Designing a nanobody against a YppF family protein from Bacillales

Target: MNLEKLISQFIETKNRQPENADELLDFLQRSYLTGQVTLSQYQSLFRVLQDRGAKKPDYFNDETKTETMKA

Starting nanobody, numbered sequentially: QVQLQESGGGLVQPGGSLRLSCAASGSINSFMYMGWYRQDPGKGRELVALIFRDGRTNYAGSVKGRFTISRDNAKNTVYLEMSSLKPEDTAVYYCNATDIGISAPFYNFWGQGTQVTVSS

The predicted pose of the binder on its target:
């Protein structure tokens, strides 16, 4: 799974392009929760999105503290 | 800044065909994806088709099987082949190119639009 495939899946689902990296991160997290991506794919893509400006915490990664986003 | 120039719009009979072109002023390989949106007056822009740098495509359900998007990297051009055109395909068609940069927000570039009219 790469970023282009994630964006393609977003567009197929939402019928529009994503507006920013955080929106893609929300979609990635939902895709992980619904079993559409593996943990390894999630971790790789989370890092890619974070490098491109996504600011949400990674509360699904064991290496990341689950702090502010559990509410 | 990249500039996008659409061409190929016009008046066509129902059932007819058109080919839209979108020429970019720079390399289209710098964009993660390019594509086409369309818009009726007073409405929002509707996705029609996208093509990614790796060749992956997405189509709106209303145009699948009738429209084909393609790219020519040597000409820095993206095409939309439209066939079996219907009156509801009447719209201004806009070319879009999107670069997902190092920071948010995403960089979107739009053309000026080309009118497609499927006659009644």
């Amino acid at each position: 799974m790469n970023l282009e495939k994630l964006i393609s899946q977003f567009i197929e689902t939402k019928n529009r392009q994503p507006e920013n990296a955080d929106e893609l991160l929300d979609f990635l997290q939902r895709s992980y929760l619904t079993g559409q991506v593996t943990l390894s794919q999630y971790q790789s893509l989370f890092r890619v999105l974070q490098d491109r400006g996504a600011k949400k915490p990674d509360y699904f990664n064991d290496e990341t503290k689950t702090e502010t986003m559990k509410a | 800044q990249v500039q996008l120039q659409e061409s190929g719009g016009g008046l066509v009979q129902p059932g007819g065909s058109l080919r839209l072109s979108c020429a970019a002023s720079g390399s289209i390989n710098s964009f993660m994806y390019m594509g086409w949106y369309r818009q009726d007056p007073g409405k929002g822009r509707e996705l029609v088709a996208l093509i990614f740098r790796d060749g992956r495509t997405n189509y709106a359900g209303s145009v699948k099987g009738r429209f084909t998007i393609s790219r020519d990297n040597a000409k820095n051009t993206v095409y939309l082949e439209m066939s079996s055109l219907k009156p509801e395909d009447t719209a201004v068609y806009y070319c879009n190119a999107t670069d997902i940069g190092i920071s948010a927000p995403f960089y979107n570039f739009w053309g000026q639009g080309t009118q497609v009219t499927v006659s009644s």

Every structure and binding outcome here is a computational prediction, not a measurement.

Q: The starting nanobody has no reliable pose, so its contacts are unknown. Before I order R56I, in CDR2, is it predicted to hurt binding?

A: Yes, predicted binding suffers. The pose remains unresolved, so contacts cannot explain why.

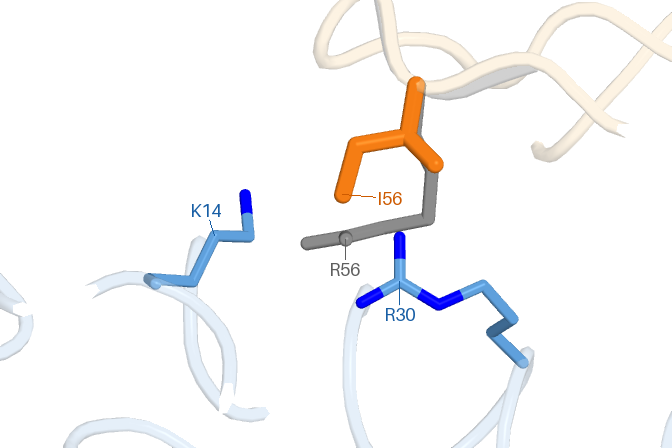
R56I near target K14 and R30, with the old binder overlaid on the new pose (old side chain gray, new orange, target blue). In every panel, a dashed line is a polar contact in that particular model; a bond that most other predictions lack is treated as absent in the text.

Q: Does F52Y/I102P/A104Y, spanning CDR2 and CDR3 of the same unplaced nanobody, compromise recognition?

A: No, predicted recognition is about the same, so the parent sequence stays. A pose does emerge: Y52 rests on target S8, while P102 grazes target R52 and Y104 forms a backbone hydrogen bond with it.

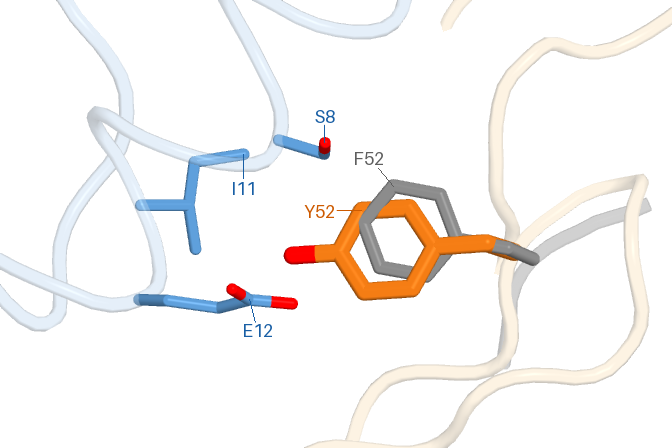
F52Y near target S8, I11 and E12, with the old binder overlaid on the new pose.

Q: Should I prioritize N108S, at a CDR3 position with no established partner?

A: No particular reason; predicted binding is essentially unchanged, and the pose is still uncertain.

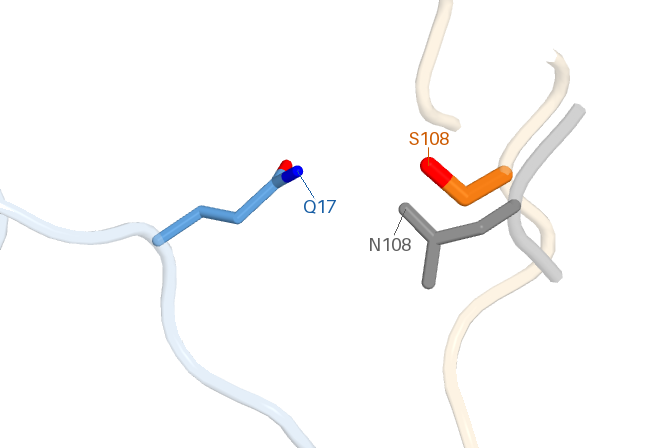
N108S near target Q17.

Q: Tighter or looser binding after I102Q, at another unplaced CDR3 residue?

A: Neither, really, in the prediction. This polar side chain alone does not settle the pose.

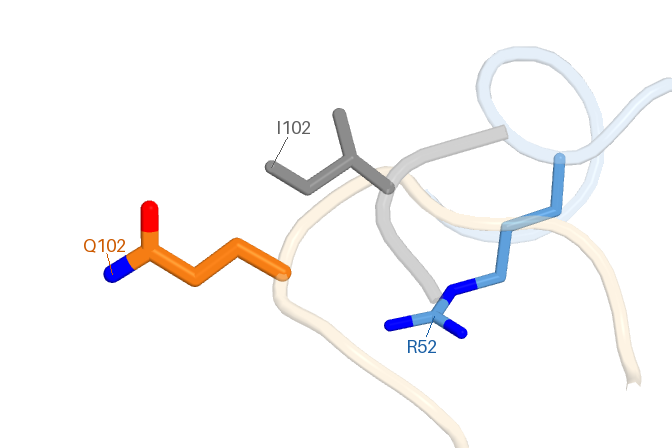
I102Q near target R52.

Q: D54S/I102S/A104G shrinks one CDR2 and two CDR3 residues, none with known contacts. Before I order it, will binding suffer?

A: No, predicted binding improves greatly, and this becomes the parent sequence. S54 hydrogen-bonds to target E4, S102 brushes target D51 and R52, and G104 brushes target R52 and G53. Removing an aspartate beside a glutamate may relieve repulsion, but no single edit can be credited.

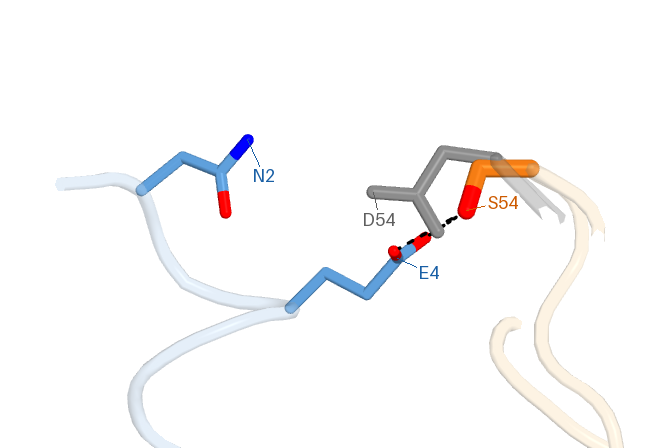
D54S near target N2 and E4.

Q: P105, in CDR3, has no lasting contact with the target. Does P105L compromise recognition?

A: No, predicted recognition improves, and the edit is kept. L105 has no lasting contact either, but neighboring G104 gains backbone hydrogen bonds to the backbones of target A21 and R52. Binder M32 shifts from target E4 to I7, while binder Y37 and F106 lose contact with target Q17 and A21, respectively. Removing the rigid proline probably lets the loop settle better.

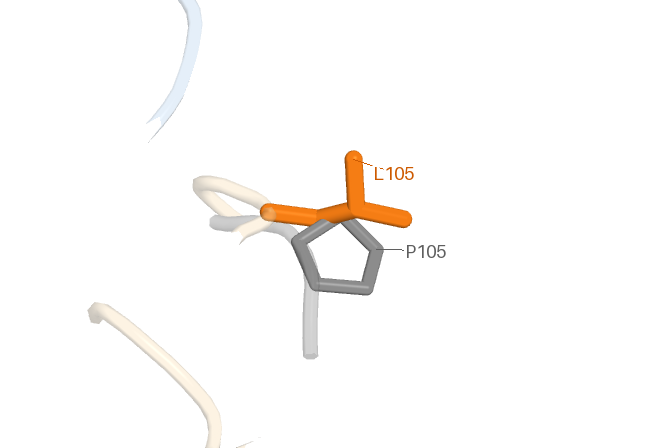
P105L, with no target residue close enough to draw.

Q: F52, in CDR2, lies against target E4, I7 and S8. Should I prioritize F52N?

A: No; predicted binding falls sharply, and the pose becomes unreliable. A small amide probably cannot cover this helix face as an aromatic ring does. The earlier tyrosine, tolerated alongside other edits, kept the ring.

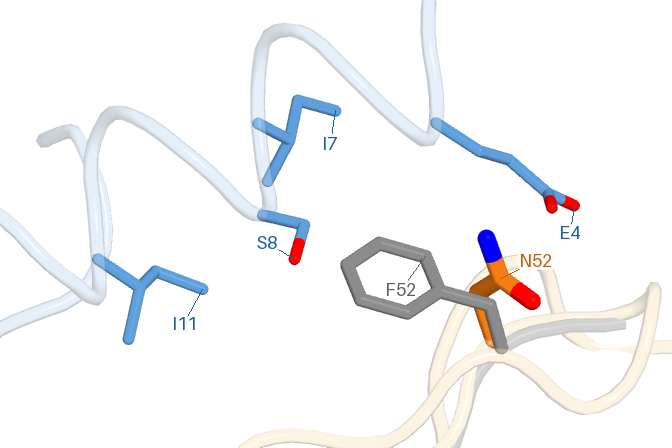
F52N overlaid on the earlier pose, near target E4, I7, S8 and I11.

Q: In CDR3, D99 grazes target R52, G104 bonds to the backbones of target A21 and R52, and F106 covers target P18, E19, N20 and L24. Tighter or looser after D99V/G104D/F106L?

A: Looser, as modelled, so the parent sequence stays. V99 and D104 hold no stable contacts, and L106 sits on target Q17 and P18. Binder M32, Y33 and L105 gain packing, but binder S54 and I100 lose backbone hydrogen bonds and binder N58 slips off target S8. This design cannot apportion the blame.

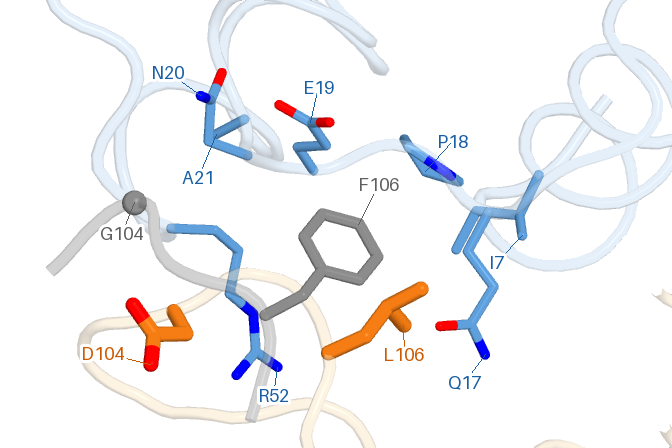
F106L and G104D near target I7, Q17 through A21, and R52.

Q: Before I order G104D alone, replacing the glycine that bonds to target A21 and R52, is it expected to hurt binding?

A: Yes, predicted binding suffers. D104 touches target G53 but loses both backbone bonds and lies near the like-charged target D22. Repulsion and the loss of glycine's flexibility probably outweigh a new hydrogen bond from binder Y37 to target Q17.

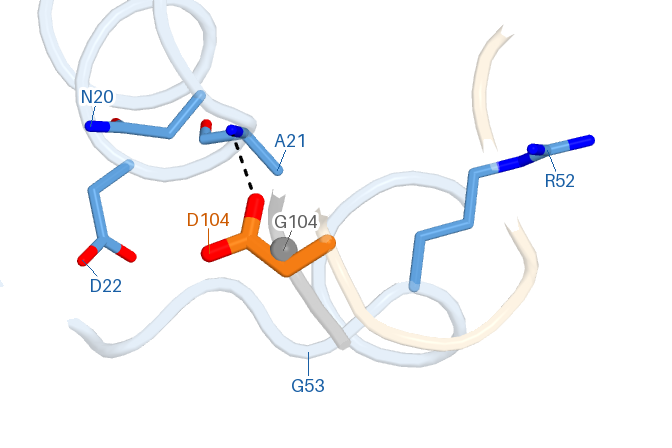
G104D near target N20, A21, D22, R52 and G53.

Q: Does F106V, shrinking the residue that covers target P18, E19, N20 and L24, compromise recognition?

A: No, predicted recognition is largely unaffected, and the parent sequence stays. V106 retains only target E19 and N20, while binder Y37 gains a hydrogen bond to target Q17. The ring appears dispensable here.

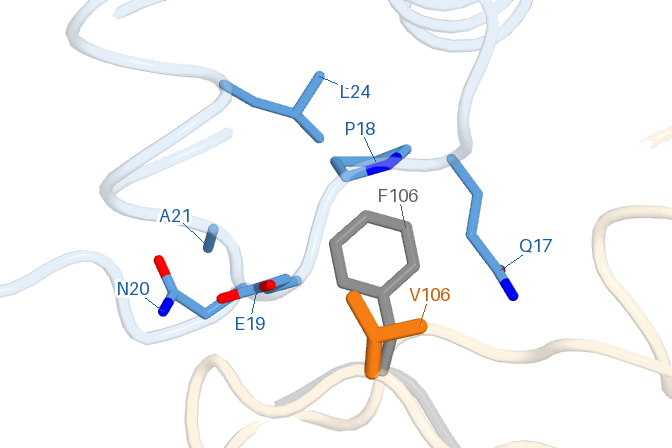
F106V near target Q17 through A21, and L24.

Q: G101, in CDR3, only skims target R52. Should I prioritize G101A?

A: No particular reason; computed binding hardly moves, and the edit is dropped. A101 skims the same residue. Binder F106 gains a backbone bond to target E19, perhaps offsetting the lost bond from binder I100 to target R52 and the lost contact of binder M32 with target L3.

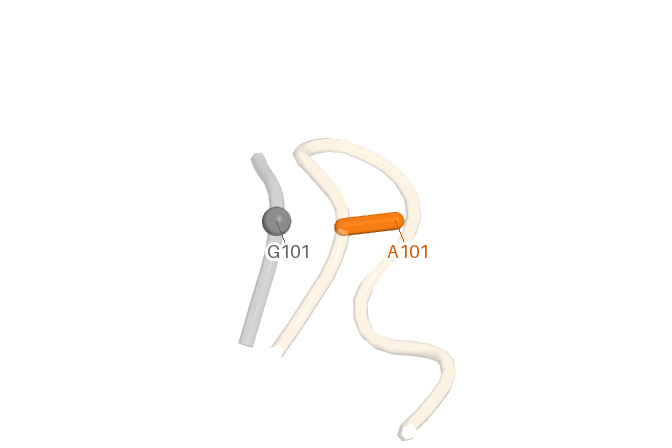
G101A, with no target residue close enough to draw.

Q: In CDR1, Y33 leans on target I7 and hydrogen-bonds to target Q17. In CDR2, S54 bonds to target E4 and T57 brushes target S8. Tighter or looser after Y33L/S54P/T57D?

A: Much looser in the prediction, with no dependable pose. Leucine lacks tyrosine's hydroxyl, proline lacks both serine's hydroxyl and its backbone NH, and aspartate adds charge near an acidic helix. Any of these could contribute.

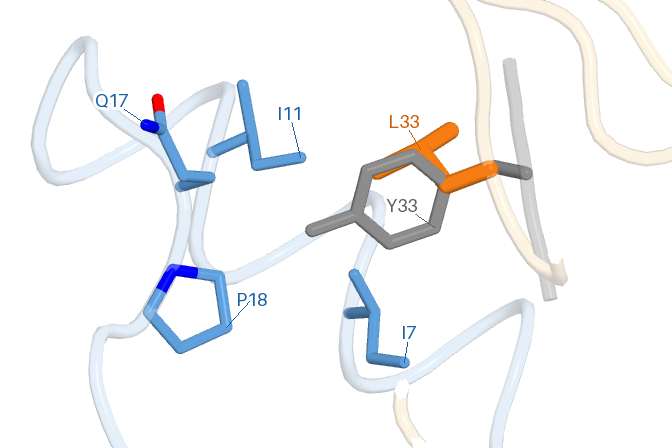
Y33L near target I7, I11, Q17 and P18.

Q: R53, in CDR2, makes a backbone hydrogen bond to target E4. Before I order R53Y, will it hurt binding?

A: Yes, predicted binding drops. Y53 loses the bond and only grazes target E4. Arginine's positive charge may also suit that glutamate better than a neutral ring.

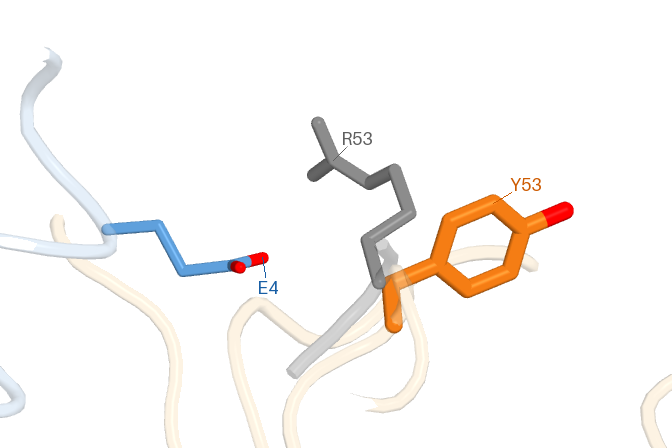
R53Y near target E4.

Q: R56, in CDR2, rests against target K5 and S8. Does R56S compromise recognition?

A: Yes, predicted recognition is badly compromised. S56 keeps no persistent contact. Arginine's long reach probably matters, which would also fit the earlier loss with isoleucine.

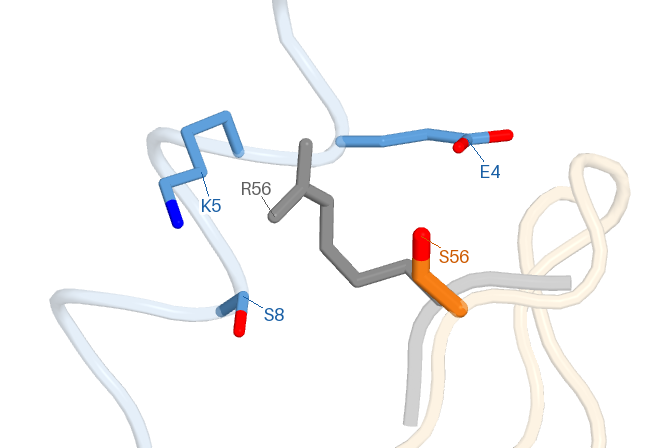
R56S near target E4, K5 and S8.

Q: I100, in CDR3, lies against target R52 and makes a backbone hydrogen bond to it. Should I prioritize I100F?

A: Yes; predicted binding rises, and this becomes the parent sequence. F100 keeps both interactions and also reaches target L3, A21 and L49, although binder M32 loses touch with target L3. The larger ring likely fills this hydrophobic patch more completely.

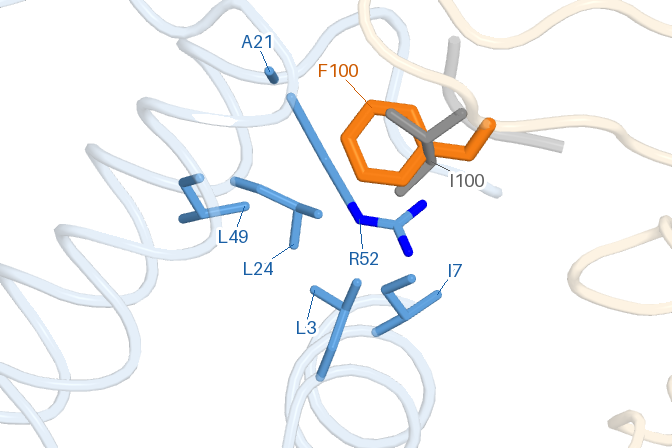
I100F near target L3, I7, A21, L24, L49 and R52.

Q: S30, in CDR1, has no regular partner on the target. Tighter or looser after S30T?

A: Neither, really, as predicted, so the parent sequence stays. T30 also finds no partner, leaving its extra methyl little to contribute.

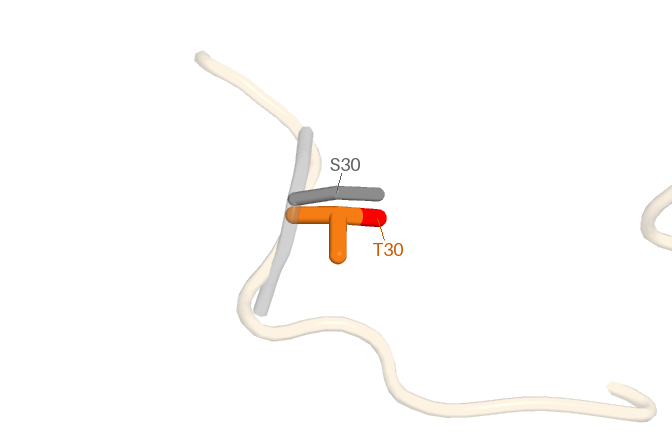
S30T, with no target residue close enough to draw.

The best design carries D54S/I100F/I102S/A104G/P105L. It has a confidently modelled interface and is predicted to bind far better than the start.

Final nanobody: QVQLQESGGGLVQPGGSLRLSCAASGSINSFMYMGWYRQDPGKGRELVALIFRSGRTNYAGSVKGRFTISRDNAKNTVYLEMSSLKPEDTAVYYCNATDFGSSGLFYNFWGQGTQVTVSS

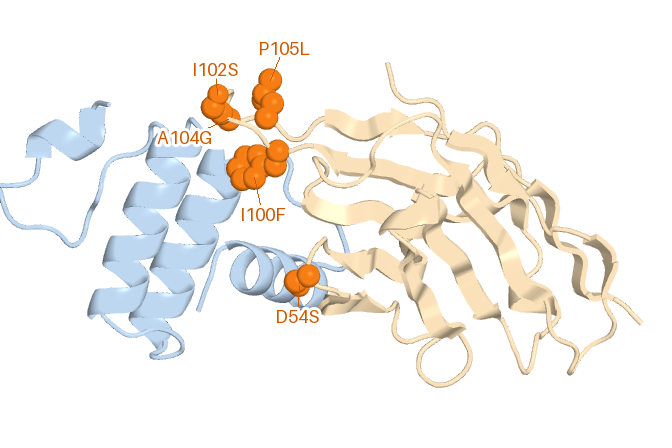
The final complex, with the target pale blue, the binder pale orange and side chains that differ from the start as orange spheres.

Along the target helix from E4 to E12, the predictions favor an aromatic ring at binder position 52, a small hydrogen-bonding serine at 54, and arginines at 53 and 56. Binder M32 and Y33 cover target I7, binder L50 and N58 meet target I11, and framework K64 forms a salt bridge with target E12. Target Q17 hydrogen-bonds with binder Y33, T98 and N108. Most of these supporting contacts are not tested individually.

In CDR3, the predictions favor a large hydrophobic ring at 100 against target L3, A21, L49 and R52, glycine at 104 for backbone pairing, and leucine over proline at 105. Binder positions 30, 101 and 106 tolerate the modest substitutions tried. The predictions argue against aspartate at 104, small polar residues at 52 or 56, tyrosine at 53, and the combination Y33L/S54P/T57D.